Biochemist: The target is a plasmid stabilization protein from Methanomicrobiales, with this sequence: MTEFQIIYSNKAKRNLKKIPLPIAQEIIRAIHELKSNPWSHVQKLEGSEKAPFHSLQVGGYRAILSIQNNKLIVYVVEVGPRKTIYRKY

The starting design is an 89-residue minibinder: MSLMEKLIKNLKKLLDDLNNNDKEFKPQVEEVGKKYYGAKTKGEVEKALKELRKIFEKESKKYGENLMVAFELFAEYFKKEAEKEEAKQ

Where does it sit on the target?

Structural biologist: Against a helical surface and a neighboring strand. There the target presents hydrophobic Leu16, Leu21 and Ile28 alongside Tyr8, Lys13, Arg29 and His32, and the binder meets them with its fourth helix and part of its first. All the structures and binding outcomes we discuss are computed predictions, not measurements.

Biochemist: Each design mutates the best binder so far, the incumbent. What happens with asparagine 66 to arginine plus leucine 73 to glycine?

Structural biologist: That design is predicted to bind far more weakly. In the incumbent's fourth helix, Asn66 hydrogen-bonds to target Tyr8 and His32, while Leu73 rests against target Leu16, Lys17 and Ile28. The variant cannot be placed reliably. Glycine strips away hydrophobic surface and tends to loosen helices, and arginine adds bulk and positive charge, so either could be responsible.

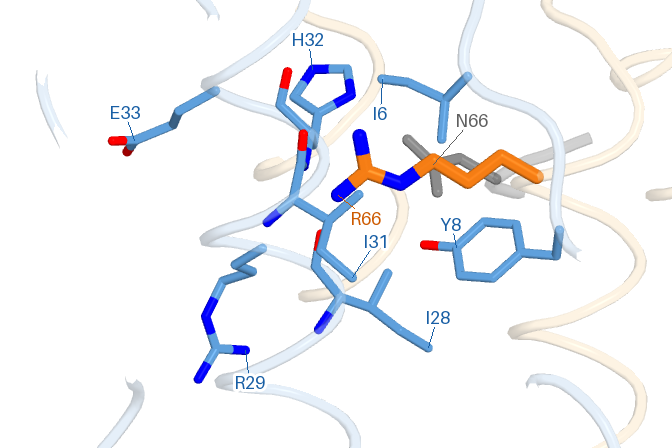
Asparagine 66 (gray) to arginine (orange), overlaid on the incumbent's pose, with target residues including Tyr8 and His32 in blue. Here and below, any dashes link polar atoms that lie close in one sampled model; the text follows the consensus of the predictions, so the two can differ.

Biochemist: What about glutamate 65 to tyrosine?

Structural biologist: The calculation strongly disfavors it. Binder Glu65, also in the fourth helix, hydrogen-bonds to the backbone of target Tyr8 and forms a salt bridge with target Lys13. With tyrosine, no dependable complex emerges, probably because a neutral ring cannot do both jobs of a carboxylate.

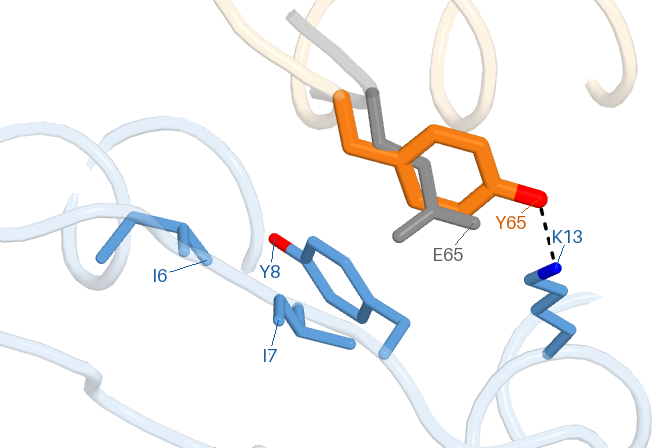
Glutamate 65 to tyrosine, beside target Ile7, Tyr8 and Lys13.

Biochemist: And glutamate 65 to asparagine, with phenylalanine 74 to leucine?

Structural biologist: Together they are predicted to diminish binding greatly, leaving the binder's placement uncertain. Asparagine is uncharged and may be too short to reach Glu65's partners. Leucine replaces a fourth-helix ring that lies against target Leu21 and Gln25. Their separate effects are unknown.

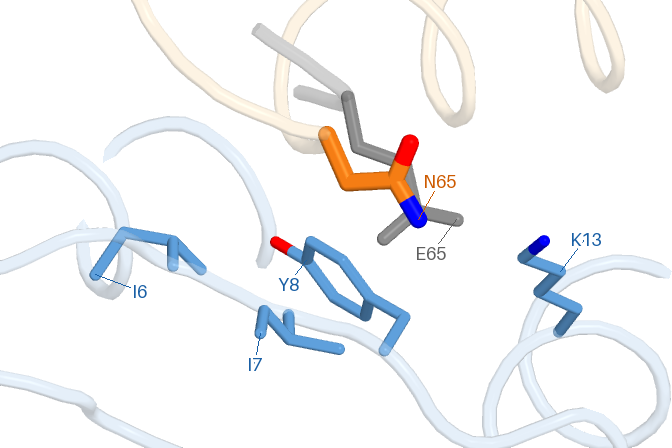
Glutamate 65 to asparagine, near target Tyr8 and Lys13.

Biochemist: How does leucine 73 to glutamate fare?

Structural biologist: Much weaker binding is predicted, with no trustworthy arrangement of the chains. The leucine covers target Leu16 and Ile28, and burying a charge against them would presumably be costly, even with target Lys17 nearby.

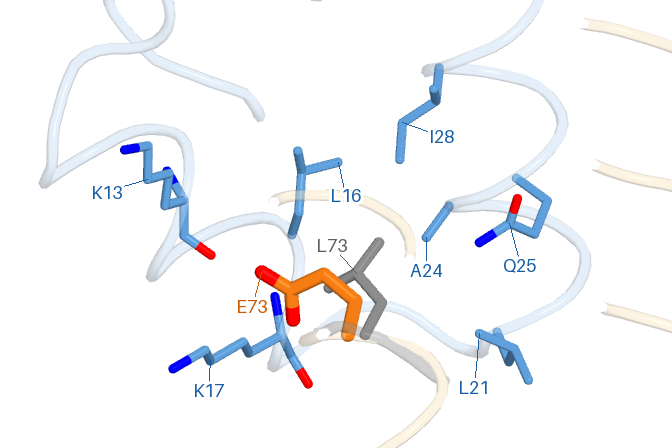
Leucine 73 to glutamate, overlaid on the incumbent's pose, with target Leu16, Lys17 and Ile28.

Biochemist: What does glutamate 65 to leucine do?

Structural biologist: It is heavily disfavored, and the modelled complex is unreliable. A leucine side chain can neither hydrogen-bond to the target's strand nor pair with target Lys13, which suggests that filling the space is not enough.

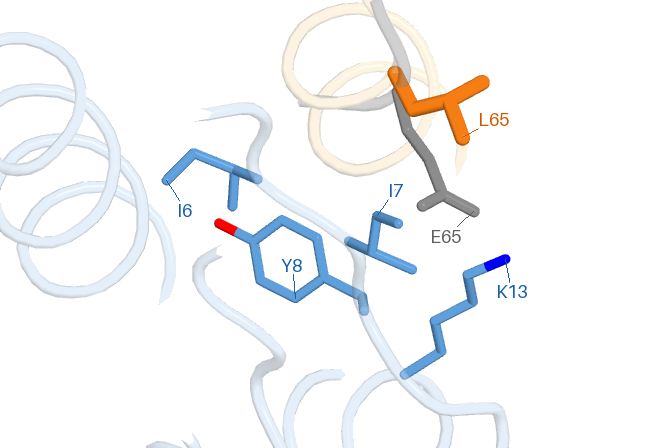
Glutamate 65 to leucine, with target Ile6, Ile7, Tyr8 and Lys13.

Biochemist: Suppose we pair leucine 18 to glutamate with valine 69 to tyrosine?

Structural biologist: Predicted binding falls sharply. Leu18, in the binder's first helix, leans on target His32, and Val69, in the fourth, fits against target Tyr8 and Lys13. The new contacts are too uncertain to read. Tyrosine may crowd the interface, but losing the leucine could matter too.

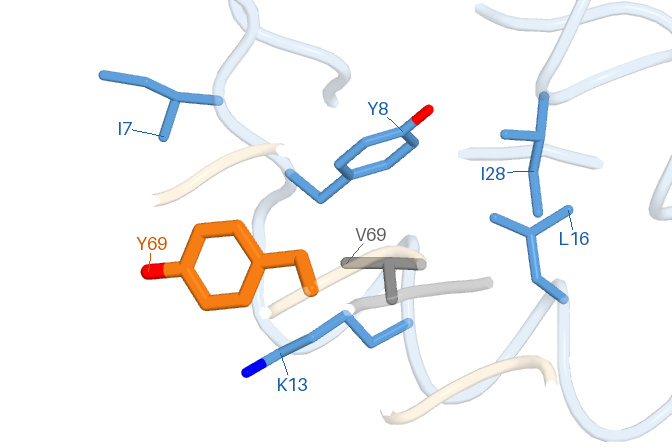
Valine 69 to tyrosine, among target Tyr8, Lys13 and Leu16.

Biochemist: And phenylalanine 78 to glycine?

Structural biologist: Predicted binding is about the same, so the starting design remains the incumbent. Neither residue at this fourth-helix position keeps a steady contact with the target. Elsewhere, binder Asn10 gains a hydrogen bond to target Gln25, while binder Phe74 loses its packing against target Leu21 and Gln25, changes that may offset each other.

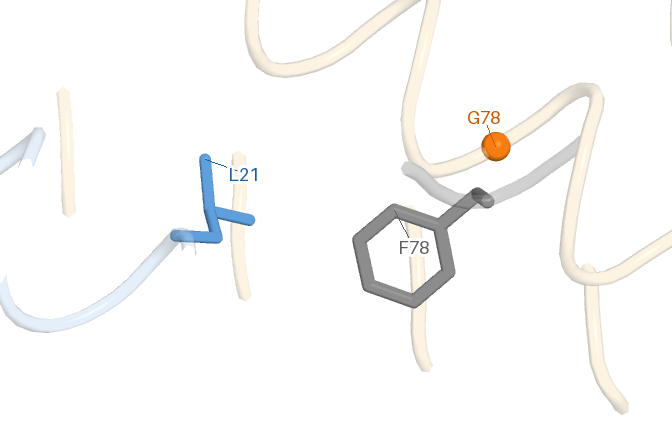
Phenylalanine 78 to glycine, with target Leu21.

Biochemist: What about asparagine 66 to glutamate with leucine 73 to valine?

Structural biologist: This design is predicted to bind far more tightly and becomes the incumbent, carrying both mutations forward. Binder Glu66 gives up the asparagine's contacts with target Tyr8 but still hydrogen-bonds to His32, packs against Ile6 and His32, and forms a salt bridge with Lys35. Binder Val73 keeps hold of target Leu16 and Ile28, though no longer Lys17. Binder Glu65 loses its salt bridge in this model. The new charge pair is a plausible source of the gain, but neither mutation appears alone, so neither can take the credit.

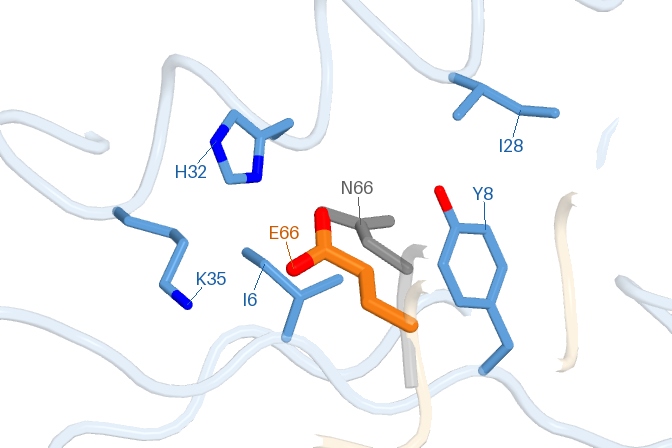
Asparagine 66 to glutamate, with target Ile6, His32 and Lys35.

Biochemist: From there, what comes of leucine 18 to tyrosine plus valine 73 to tryptophan?

Structural biologist: The pair is strongly disfavored by the calculation, which finds no convincing placement. In the incumbent, Leu18 holds target His32 through packing and a backbone hydrogen bond, and Val73 sits against target Leu16 and Ile28. Either aromatic replacement might be too large for its spot.

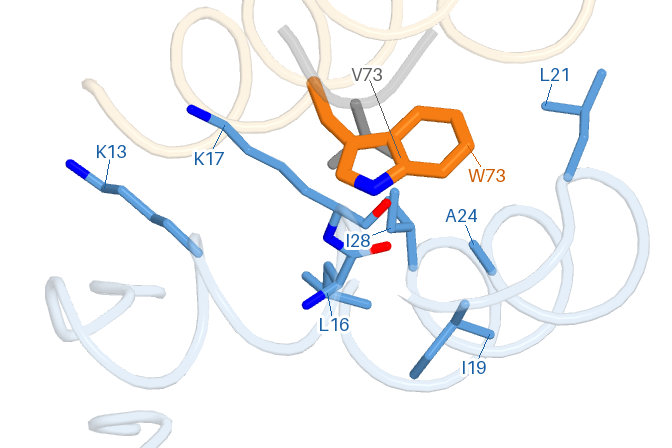
Valine 73 to tryptophan, among target Leu16, Leu21 and Ile28.

Biochemist: How about phenylalanine 74 to valine?

Structural biologist: It is predicted to boost binding, and Val74 joins the incumbent. The phenylalanine lies against target Leu21 and Gln25, whereas valine only grazes them, so the contacts do not explain the gain. Perhaps a smaller side chain lets the helix settle more comfortably.

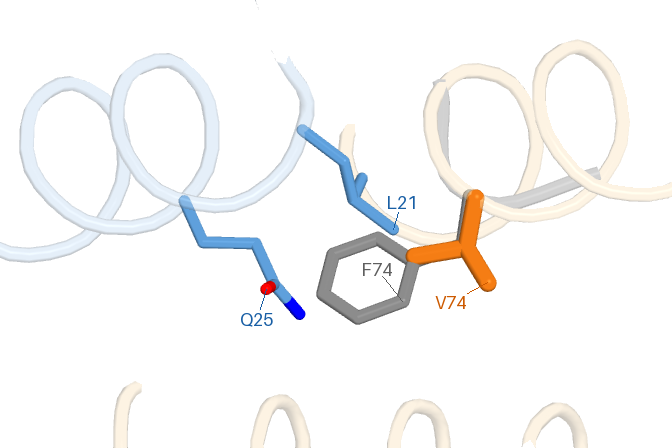
Phenylalanine 74 to valine, beside target Leu21 and Gln25.

Biochemist: And glycine 43 to lysine?

Structural biologist: The calculation shows no real preference, and the incumbent stays. The position is in the binder's third helix, where neither residue engages the target consistently.

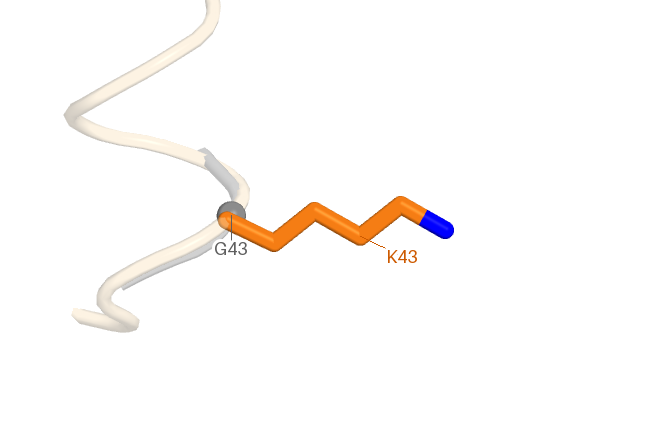
Glycine 43 to lysine, with no target residue close enough to draw.

Biochemist: What happens with valine 69 to tryptophan?

Structural biologist: Binding is predicted to be much weaker. The valine's fit against target Tyr8 and Lys13 gives way to an ill-defined complex. As a lone mutation, this supports the suspicion raised by tyrosine that a large ring does not fit here.

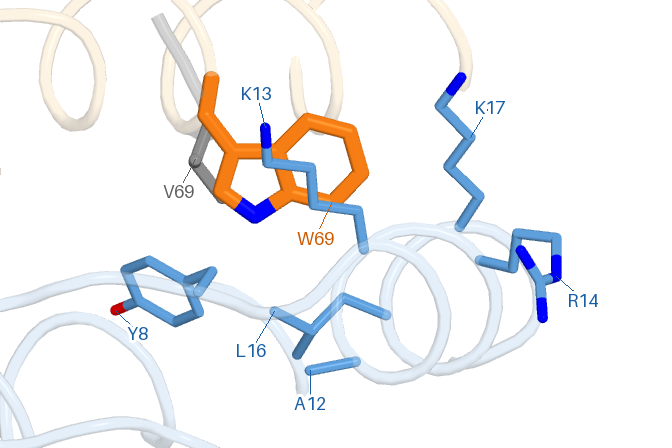
Valine 69 to tryptophan, near target Tyr8, Lys13 and Leu16.

Biochemist: And valine 69 to methionine together with alanine 70 to methionine?

Structural biologist: They are predicted to diminish binding. Binder Met69 keeps target Tyr8 and Lys13 and adds Leu16 and Ile28. Binder Met70 reaches beyond the alanine's partner, target Ile28, to Gln25 and Arg29. The fourth helix gains other contacts too, including a salt bridge from its Glu72 to target Lys17. However, binder Asp17 and Leu18 let go of target Arg29 and His32. The longer side chains may prop the first helix away, so extra contact in one place need not help overall.

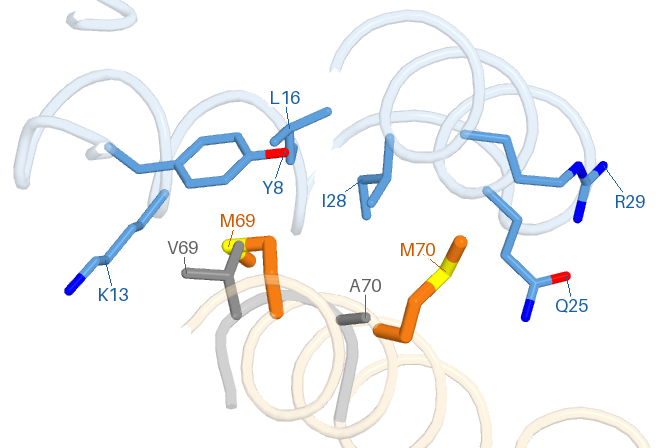
Valine 69 to methionine and alanine 70 to methionine, with target Tyr8, Leu16, Ile28 and Arg29.

Biochemist: What does proline 27 to lysine do?

Structural biologist: It leaves predicted binding essentially unchanged and is not kept. Neither proline nor lysine makes lasting contact with the target from this spot in the binder's second helix.

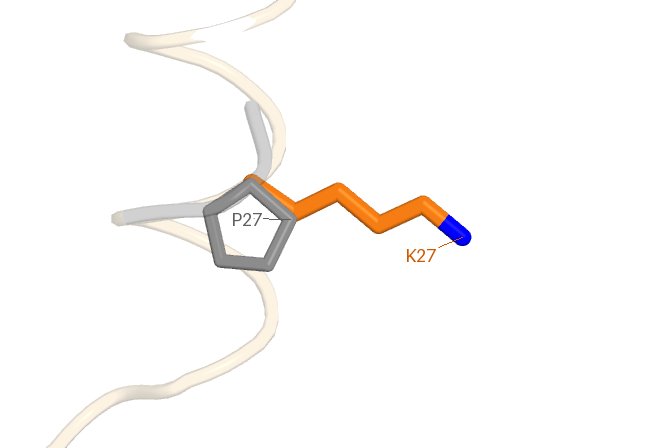
Proline 27 to lysine, with no target residue within drawing range.

Biochemist: How do leucine 18 to lysine and glutamate 66 to threonine fare together?

Structural biologist: That design is predicted to bind more weakly. Binder Lys18 loses the leucine's hold on target His32. Binder Thr66 still touches that histidine, but lacks the hydrogen bond to it, the packing against target Ile6 and the salt bridge to target Lys35. Binder Asp17 also leaves target Arg29, and the binder's loop residue Asn19 loses its hydrogen bond to the histidine. The network there seems to unravel, through either mutation or both.

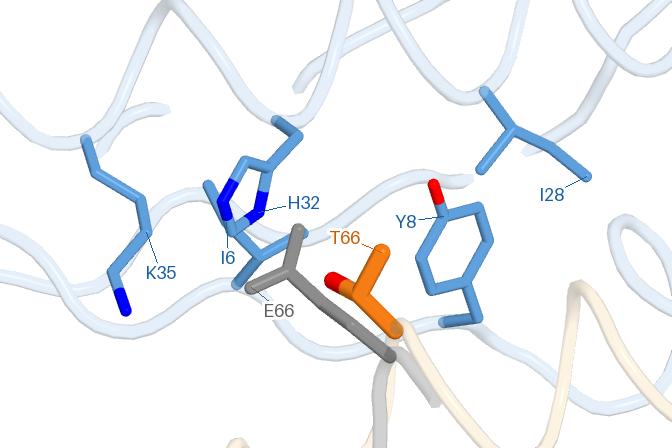
Glutamate 66 to threonine, with target Ile6, His32 and Lys35.

Biochemist: And aspartate 16 to lysine?

Structural biologist: It is neither favored nor disfavored, so the incumbent stands. This first-helix position has no stable target contact with either charge. A salt bridge appears between the binder's own Lys13 and target Glu26, without evident benefit.

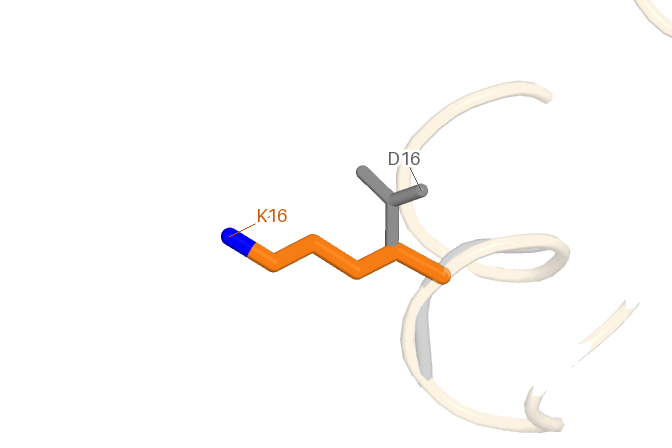
Aspartate 16 to lysine, with no target residue near enough to show.

Biochemist: What about glutamate 65 to tryptophan with lysine 80 to glutamate?

Structural biologist: The calculation disfavors them by a wide margin. In this incumbent, Glu65 packs against target Ile7, hydrogen-bonds to the Tyr8 backbone and again pairs with target Lys13, whereas tryptophan merely brushes that lysine. Farther along the fourth helix, Glu80 loses the faint contact Lys80 has with target Lys17. The hydrogen bond from binder Asn19 to target His32 also goes. The earlier single mutations point to position 65 as the likelier cause, though this design cannot settle it.

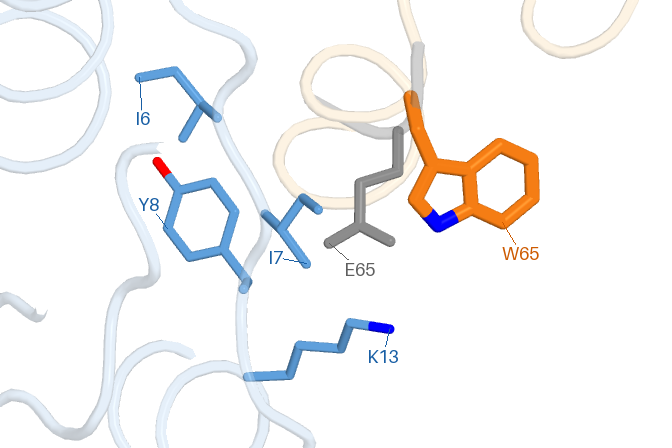
Glutamate 65 to tryptophan, beside target Ile7, Tyr8 and Lys13.

Biochemist: Which design is best overall?

Structural biologist: The one combining asparagine 66 to glutamate, leucine 73 to valine and phenylalanine 74 to valine. It is predicted to bind far more tightly than the start, with a confidently modelled interface. Its sequence is: MSLMEKLIKNLKKLLDDLNNNDKEFKPQVEEVGKKYYGAKTKGEVEKALKELRKIFEKESKKYGEELMVAFEVVAEYFKKEAEKEEAKQ

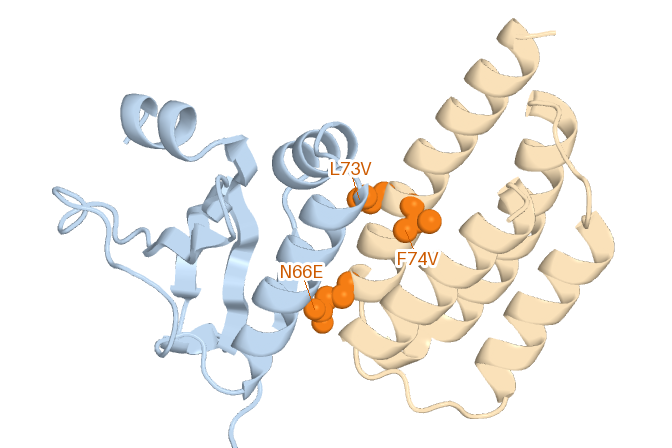
The whole final complex, with the target pale blue, the binder pale orange and side chains that differ from the start as orange spheres.

Biochemist: So what does this target want from a binder?

Structural biologist: The predictions favor a helix with acidic anchors followed by compact hydrophobic side chains. Binder Glu65 meets the target's Tyr8 backbone and Lys13, and every design replacing it is strongly disfavored. Binder Glu66, favored together with Val73, reaches target His32 and Lys35. Binder Val69, Ala70 and Val73 fit the surface around target Tyr8, Leu16 and Ile28, and valine is preferred to phenylalanine at 74. Beyond them, binder Glu76 and Tyr77 rest on target Lys17 and Leu21, while binder Asp17, Leu18 and Asn19 form another foothold on target Arg29 and His32.

The predictions argue against a large ring at 69, an acid at 73, and added bulk that costs the first helix its contacts. They are indifferent to the mutations tried at binder positions 16, 27, 43 and 78, which make no steady contact with the target.